The target was a bacterial toxin of the RelE/ParE family, from a type II toxin-antitoxin system.

Target sequence: MRVFLNKWFCRWTKDERVPAATIWAVAEEVVAGNVEADLGGLLFKKRIPRQGEGKRSGYRVLVGFQKQGSNRVVFLYAFSKNQQANITTKERKALQLVAQAFLEATSEQLGQLLLKKEYMEIFENERDS

Starting nanobody (VHH): QVQLQESGGGLVQAGGSLRLSCTTSGFTPSSLDLSWFRQAPGEEREFVGAIVVIFKYTDYADSVKGRFTISRDNAKNTFYLQMNSLKTEDTAVYYCARIDFDYGGPLNFVWGQGTQVTVSS

The predicted pose of the binder on its target:
């Protein structure tokens, strides 16, 4: 399993103080099929608990994953349930397109995206430092 | 701030062709994702197609596959929607929109004002 964050999501995790270990654990659950919703188009919605908050105030994350293929999990968007009940149809379609494009990218294209810092890869034992 | 301007709409006979343009400003095309949507009267905006520039990836709604093509001209910051074999059901206001995950905003959809396409039988 390889786990990637787009530039916006990476900044969001730092701003909201979501540890990399939490993101990795969510990726493992998505790969196992433990998701809040399958939105189609290789896009999944998953709940993340917010530290110090009840279950109702947790985050939702939008995650791209393809069971067969590249073994990639990509985190694209997040929102808190207090601010937004769900994503719009336009937002869902945009996220599906990016998820599909990312999951179909060649190793060379992925390497270029990481070099340009459009995406970042995280690892299971990564520390925030 | 990104700004979008559609042009090229008009009246065309069924079976005909039309090319829409979307000119972008305040943003470089090399990292721009662009979508085309359309809206018929009394309906919600419908996805038509998109280009994800970084991945050189395009996708289209099933209703327009094989008839519509998205392309771009990096030198002019312009994206095109080539519409061929037009049908009366393609009559709508066509919008370009930015699908964007850049730092500084979530899904920041910036819309153009739209351009009317009318397909007569």
């Amino acid at each position: 399993m390889r786990v990637f964050l787009n530039k916006w999501f990476c900044r969001w995790t730092k701003d909201e103080r979501v540890p990399a270990a939490t993101i990795w654990a969510v990726a493992e659950e998505v790969v196992a099929g433990n998701v809040e919703a399958d939105l189609g188009g290789l896009l999944f919605k998953k709940r993340i608990p917010r530290q110090g908050e009840g279950k109702r105030s947790g985050y939702r994350v939008l995650v791209g994953f393809q069971k067969q293929g590249s073994n990639r999990v990509v985190f694209l968007y997040a929102f808190s349930k207090n601010q937004q009940a769900n994503i719009t149809t336009k937002e869902r379609k945009a996220l599906q397109l990016v998820a599909q494009a990312f999951l179909e990218a060649t190793s060379e294209q992925l390497g270029q995206l990481l070099l340009k810092k459009e995406y970042m890869e995280i690892f299971e034992n990564e520390r925030d430092s | 701030q990104v700004q979008l301007q559609e042009s090229g709409g008009g009246l065309v006979q069924a079976g005909g062709s039309l090319r829409l343009s979307c000119t972008t400003s305040g943003f470089t095309p090399s990292s721009l994702d662009l979508s085309w949507f359309r809206q018929a009267p009394g309906e919600e905006r419908e996805f038509v197609g998109a280009i994800v520039v970084i991945f050189k990836y395009t996708d289209y709604a099933d209703s327009v596959k094989g008839r519509f093509t998205i392309s771009r001209d990096n030198a002019k910051n312009t994206f095109y929607l080539q519409m061929n074999s037009l049908k009366t059901e393609d009559t709508a206001v066509y919008y370009c929109a930015r699908i964007d995950f850049d730092y500084g905003g979530p899904l920041n959809f910036v819309w153009g004002q739209g351009t009317q396409v009318t397909v007569s039988s």

The site centred on a target helix running from K90 to E104, with hydrophobic A94, L95, L97 and V98 between its charged ends. Target W8 and Y77 faced the binder's CDR3 loop, and target L113 faced CDR2. Numbering is sequential along each chain, not by an antibody scheme.

All structures and binding outcomes here were predicted by computation, not measured. Each mutant carried swaps in the binder and was compared with the template, the best design up to that point.

## Mutant 1

A50L with F101V was predicted to render the binder less potent than the starting template. A50 in CDR2 had rested against target L97, and F101 in CDR3 against target L95 and V98. No reliable pose emerged, so the loss could not be traced to either swap.

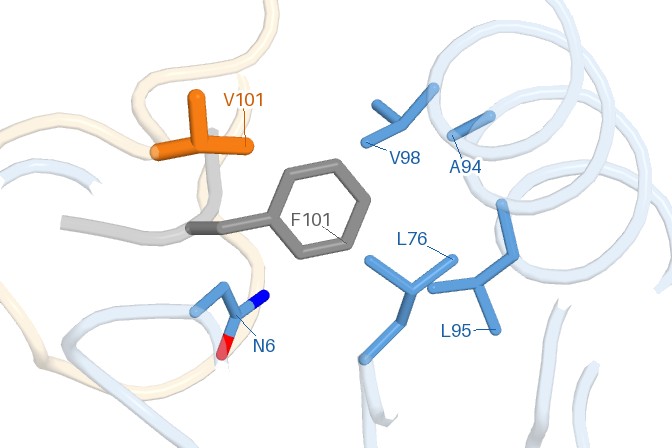
F101V near target N6, L76, A94, L95 and V98, with the old side chain gray, the new one orange and target residues blue. These views use one predicted model apiece and draw its polar contacts as dashes; the text counts only contacts that most of the models share.

## Mutant 2

The computed effect of F101V with F109H was roughly neutral. F109 in CDR3 had lain against target K90, E91 and A94. The mutant could not be placed with confidence, leaving the result unexplained, and the template stayed.

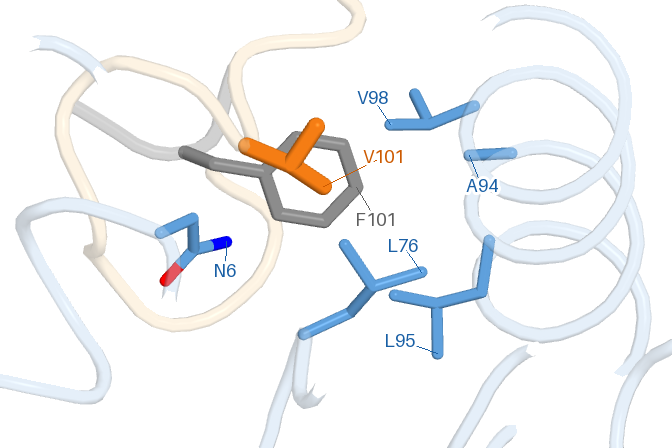
F101V near target L76, A94, L95 and V98.

## Mutant 3

There was reason to expect that I99L with F101L, both in CDR3, made binding much stronger. L99 still met target A94, while L101 left target L95 and V98 and only grazed W8. Binder Y57 gained a hydrogen bond to target E104, and binder P106 lost target W8 and Y77. The leucines may have let the binder settle differently. This mutant became the template.

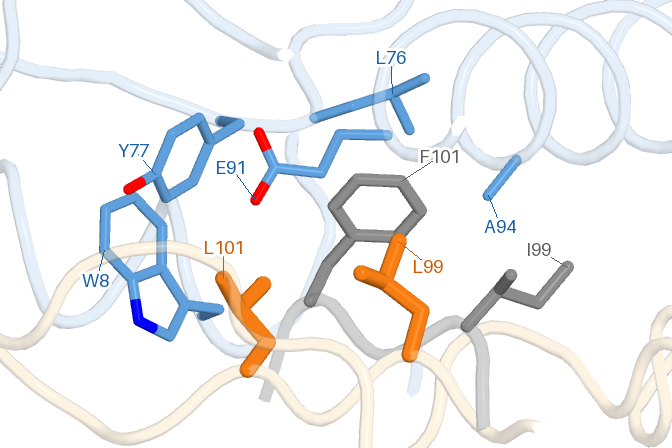
I99L and F101L near target W8, Y77 and A94, with the old binder laid onto the new pose.

## Mutant 4

As modelled, the L32H and L107R mutant looked like a much worse binder than the template. L107 in CDR3 had sat against target Y77, E91 and L95, with a backbone hydrogen bond to Y77. Arginine kept only E91, suggesting that a charge suited this partly hydrophobic patch poorly. In CDR1, H32 lost leucine's faint contact with target N6 and V98.

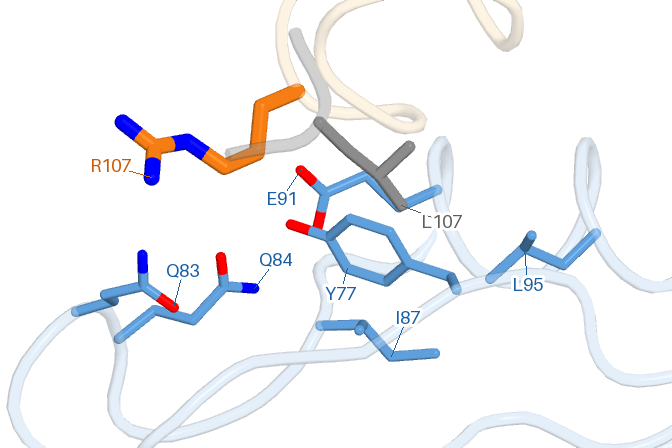
L107R near target Y77, I87, E91 and L95.

## Mutant 5

All told, the Y57K and Y103Q mutant was predicted to bind more weakly. In CDR2, K57 replaced the hydrogen bond to target E104 with a salt bridge and traded target Q100 for L97. In CDR3, Q103 lost target R11 but made a backbone hydrogen bond to W8. The new polar contacts apparently did not make up for the aromatic rings.

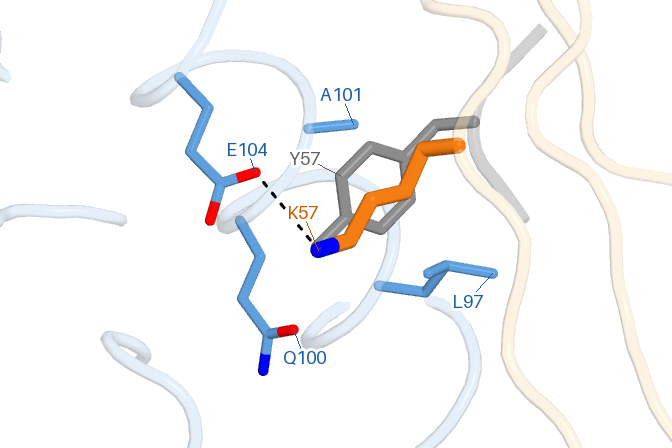
Y57K near target L97, Q100, A101 and E104.

## Mutant 6

With Y103Q and F109L, the modelled grip was far looser than before. Q103 lost target R11, whereas L109 kept target K90 and E91. Binder Y57 also parted from target E104, so the disturbance seemed to reach beyond CDR3.

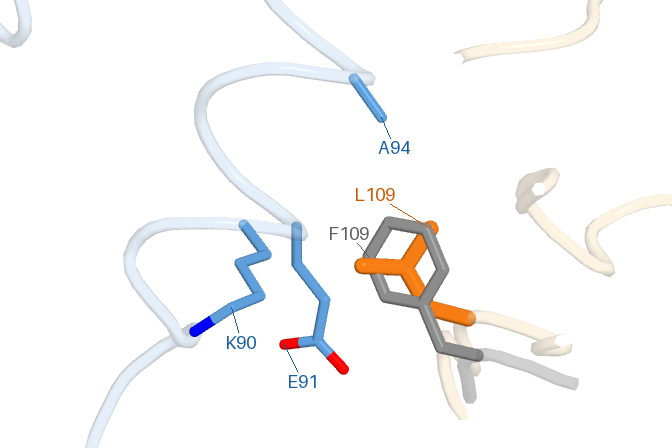
F109L near target K90, E91 and A94.

## Mutant 7

Y57I with L107V was predicted to leave the binder far less potent. Isoleucine lacked tyrosine's hydroxyl for bonding to target E104, and valine had less reach toward target Y77 and L95. Without a trustworthy pose, both explanations remained guesses.

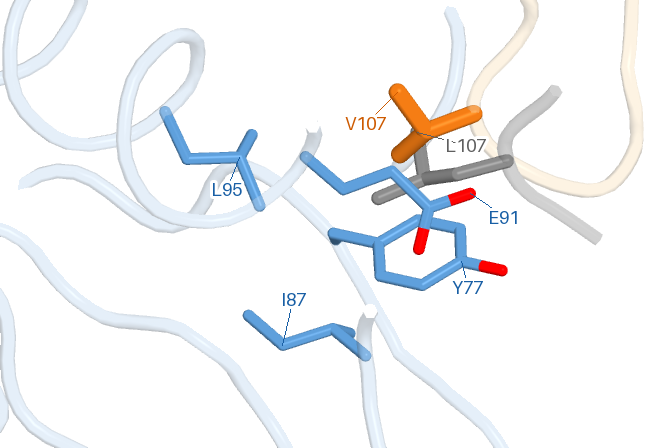
L107V near target Y77, I87, E91 and L95.

## Mutant 8

The computed effect of L32F with Y103A was a reduction in binding. Neither new residue held a steady contact, and binder Y57 lost target E104. Removing the ring that had leaned on target R11 may have contributed.

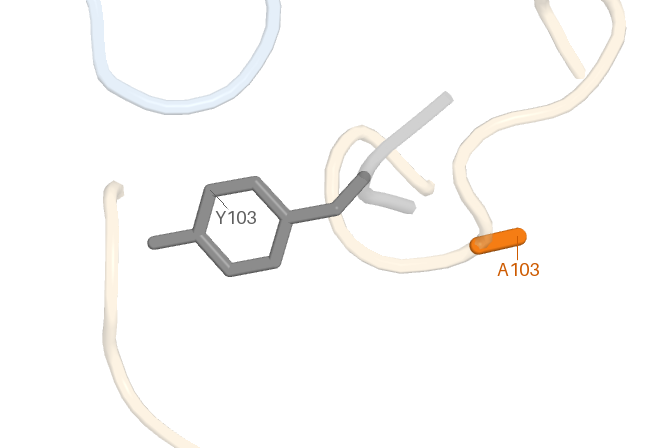
Y103A, with the old binder laid onto the new pose and no target residue close enough to draw.

## Mutant 9

S31T in CDR1 with V53P in CDR2 was expected to make binding stronger. Neither position touched the target steadily before or after, although neighbouring binder I54 gained contact with target E118. Proline restricts the backbone and may have steadied CDR2, but its effect was not separated from threonine's. Both swaps joined the template.

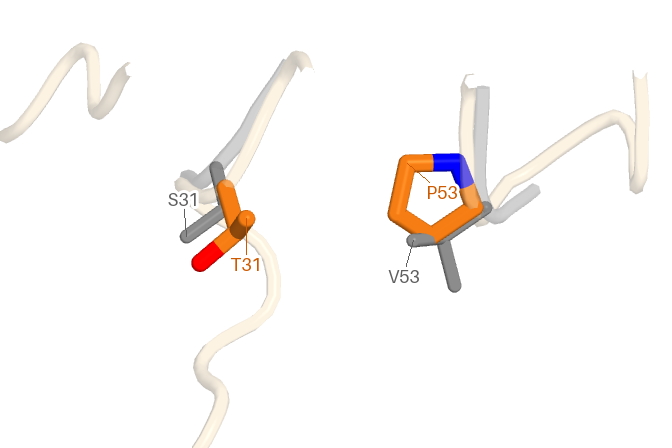
S31T and V53P, with no target residue close enough to draw.

## Mutant 10

In the prediction, the D102S and F109L mutant looked like a worse binder than the new template. D102 in CDR3 had made a backbone hydrogen bond to target W8, which serine only brushed. L109 kept target K90 and added E91, but binder V52 lost target L97 and V98, perhaps reflecting a shift along the helix.

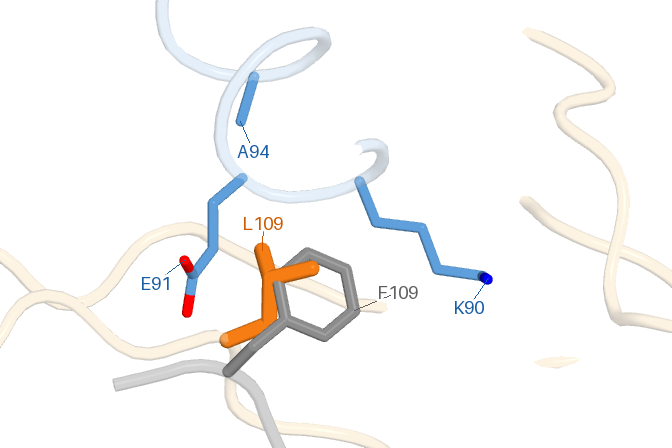
F109L near target K90, E91 and A94.

## Mutant 11

Overall, the P29S and F109L mutant was computed to bind far more weakly. Position 29 in CDR1 made no steady contact either way, and L109 still met target K90, so local contacts explained little. Elsewhere, binder V52 lost target V98, and binder Y57 lost its hydrogen bond to target E104.

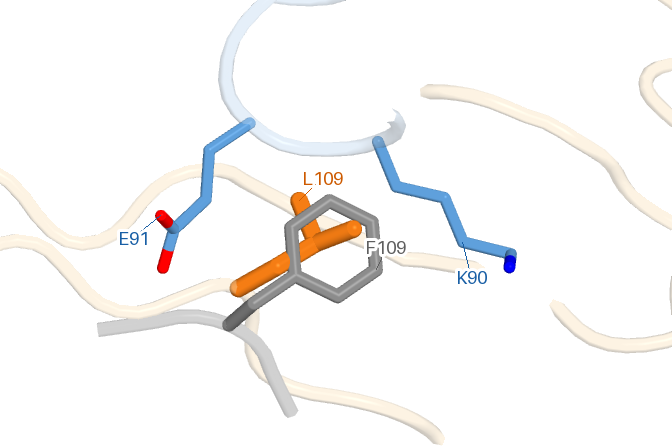
F109L near target K90 and E91.

## Mutant 12

With G105L and F109M in CDR3, the predicted grip was much looser. Position 105 moved its glancing contact from target W8 to Y77, and position 109 traded target K90 for E91. Binder Y57 again lost target E104. The loop may have needed glycine's flexibility, phenylalanine's flat face, or both.

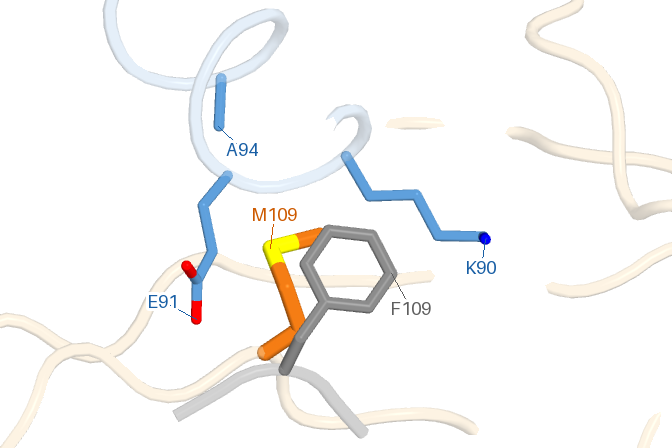
F109M near target K90, E91 and A94.

## Mutant 13

F55T with Y57L was modelled as making the binder far less potent. F55 in CDR2 had nestled among target A101, F102, A105, L113 and Y119, but threonine reached only the alanines. L57 kept target Q100 and A101 but lost E104. The smaller side chains probably left this surface underfilled.

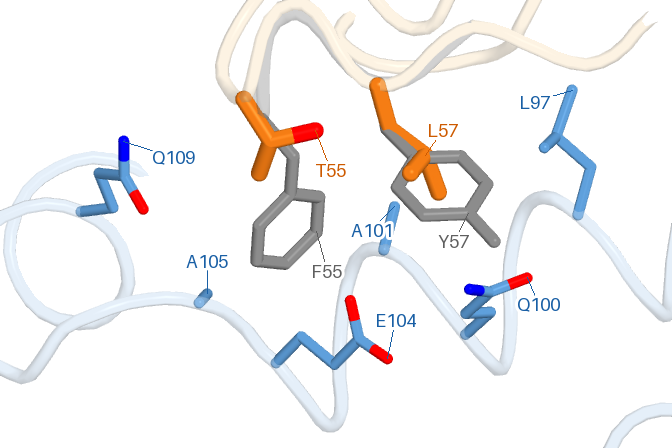
F55T and Y57L near target Q100, A101, E104 and A105, with the old binder laid onto the new pose.

## Mutant 14

The predicted effect of L32Y with G105K was a large reduction in binding. L32 had skimmed target L95 and V98, and G105 target W8, while neither replacement made steady contact. Such faint contacts hardly explained the drop, though binder Y57's separation from target E104 suggested a wider rearrangement.

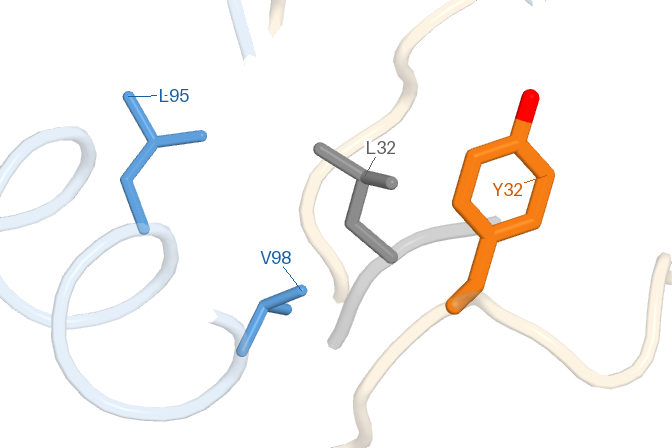
L32Y near target L95 and V98.

## Mutant 15

There was reason to expect that V52L with the reversion L99I made binding much weaker. In CDR2, L52 kept target V98 but lost L97. I99 still met target A94, but binder D33 no longer did, and binder Y57 lost its bond to target E104. Side-chain shape seemed to matter against this helix, even between similar hydrophobic residues.

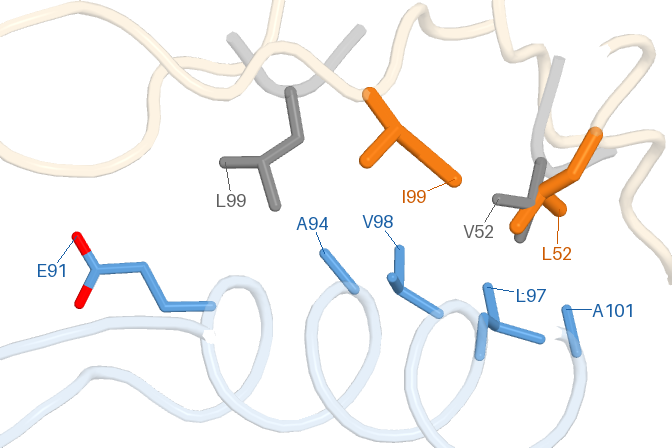
V52L and L99I near target A94, L97 and V98.

## Mutant 16

As computed, the I54L and G104L mutant looked neither better nor worse than the template. L54 in CDR2 kept target L113 and E118 and added Y119, while L104 in CDR3 lost a light touch on target W8. The swaps were either tolerated or offset each other, and neither was kept.

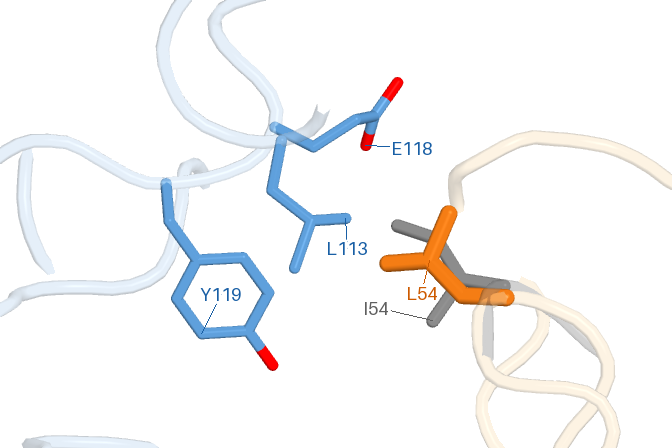
I54L near target L113, E118 and Y119.

## Mutant 17

All told, the L101M and L107I mutant was predicted to bind far more weakly. In this template L101 lay against target W8 and Y77, as did methionine. I107 kept the backbone bond to target Y77 but lost L95, possibly because isoleucine branches nearer the backbone. Binder Y57 also lost target E104.

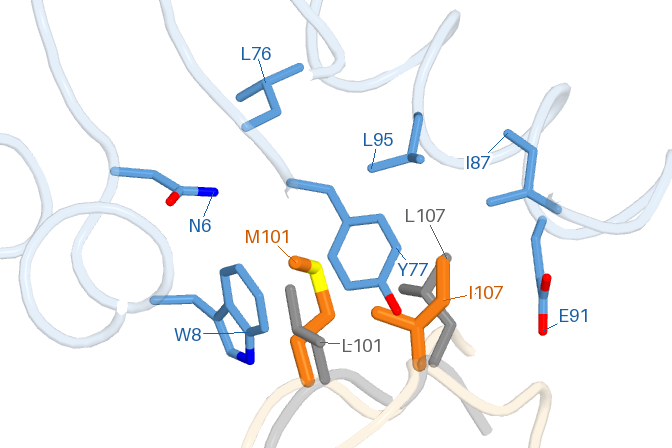
L101M and L107I near target W8, Y77, E91 and L95.

## Mutant 18

With P29S and Y103Q, the computed grip was far looser. Y103 had lain on target R11 and hydrogen-bonded to D15, and glutamine did neither. S29 gained a hydrogen bond to target E118, which apparently did not compensate.

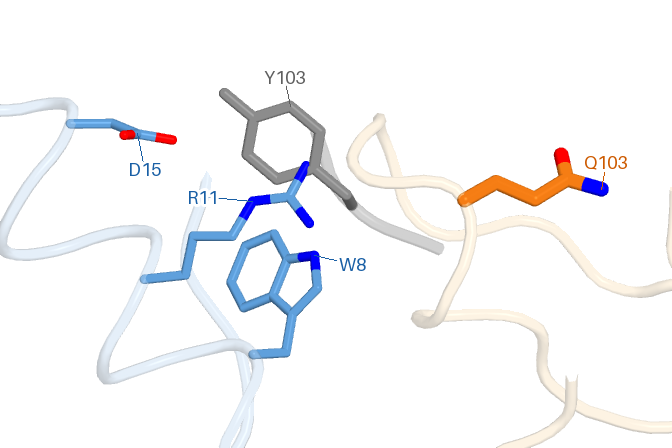
Y103Q near target W8, R11 and D15.

## Final design

The best design was mutant 9, carrying S31T, V53P, I99L and F101L, and it was predicted to bind far better than the start.

Final sequence: QVQLQESGGGLVQAGGSLRLSCTTSGFTPSTLDLSWFRQAPGEEREFVGAIVPIFKYTDYADSVKGRFTISRDNAKNTFYLQMNSLKTEDTAVYYCARLDLDYGGPLNFVWGQGTQVTVSS

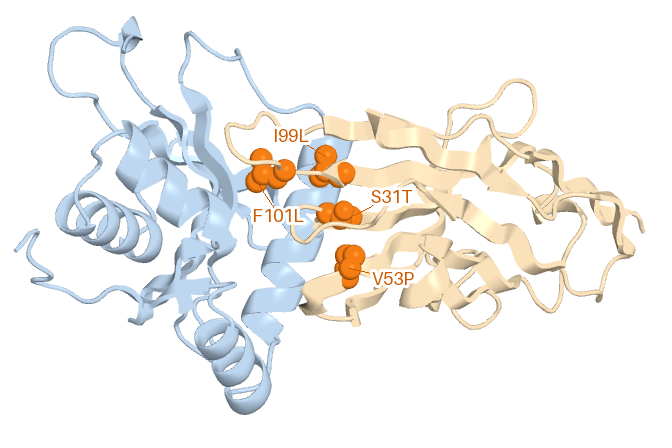
The final complex, with the target pale blue, the binder pale orange and side chains that differ from the start as orange spheres.

In CDR2, the predictions favored hydrophobic and aromatic side chains: compact V52 on target L97 and V98, isoleucine or leucine at 54 by target L113, and F55 spanning target F102, L113 and Y119. Binder Y57 supplied both a ring and a hydrogen bond to target E104, a bond missing from many poorer mutants.

In CDR3, they favored leucines at 99, 101 and 107, covering target A94, W8, Y77 and L95. Binder D102 bonded through the backbone to target W8, Y103 met target R11 and D15, and F109 met target K90. Binder D59 added a salt bridge to target K93, and T31 with P53 helped without steady contact.

The predictions argued against removing the binder's rings at 55, 57 or 103, adding bulk at 105, or replacing L32 or L107, and mostly against replacing F109. Because the swaps came in pairs, these single-position preferences remained inferences.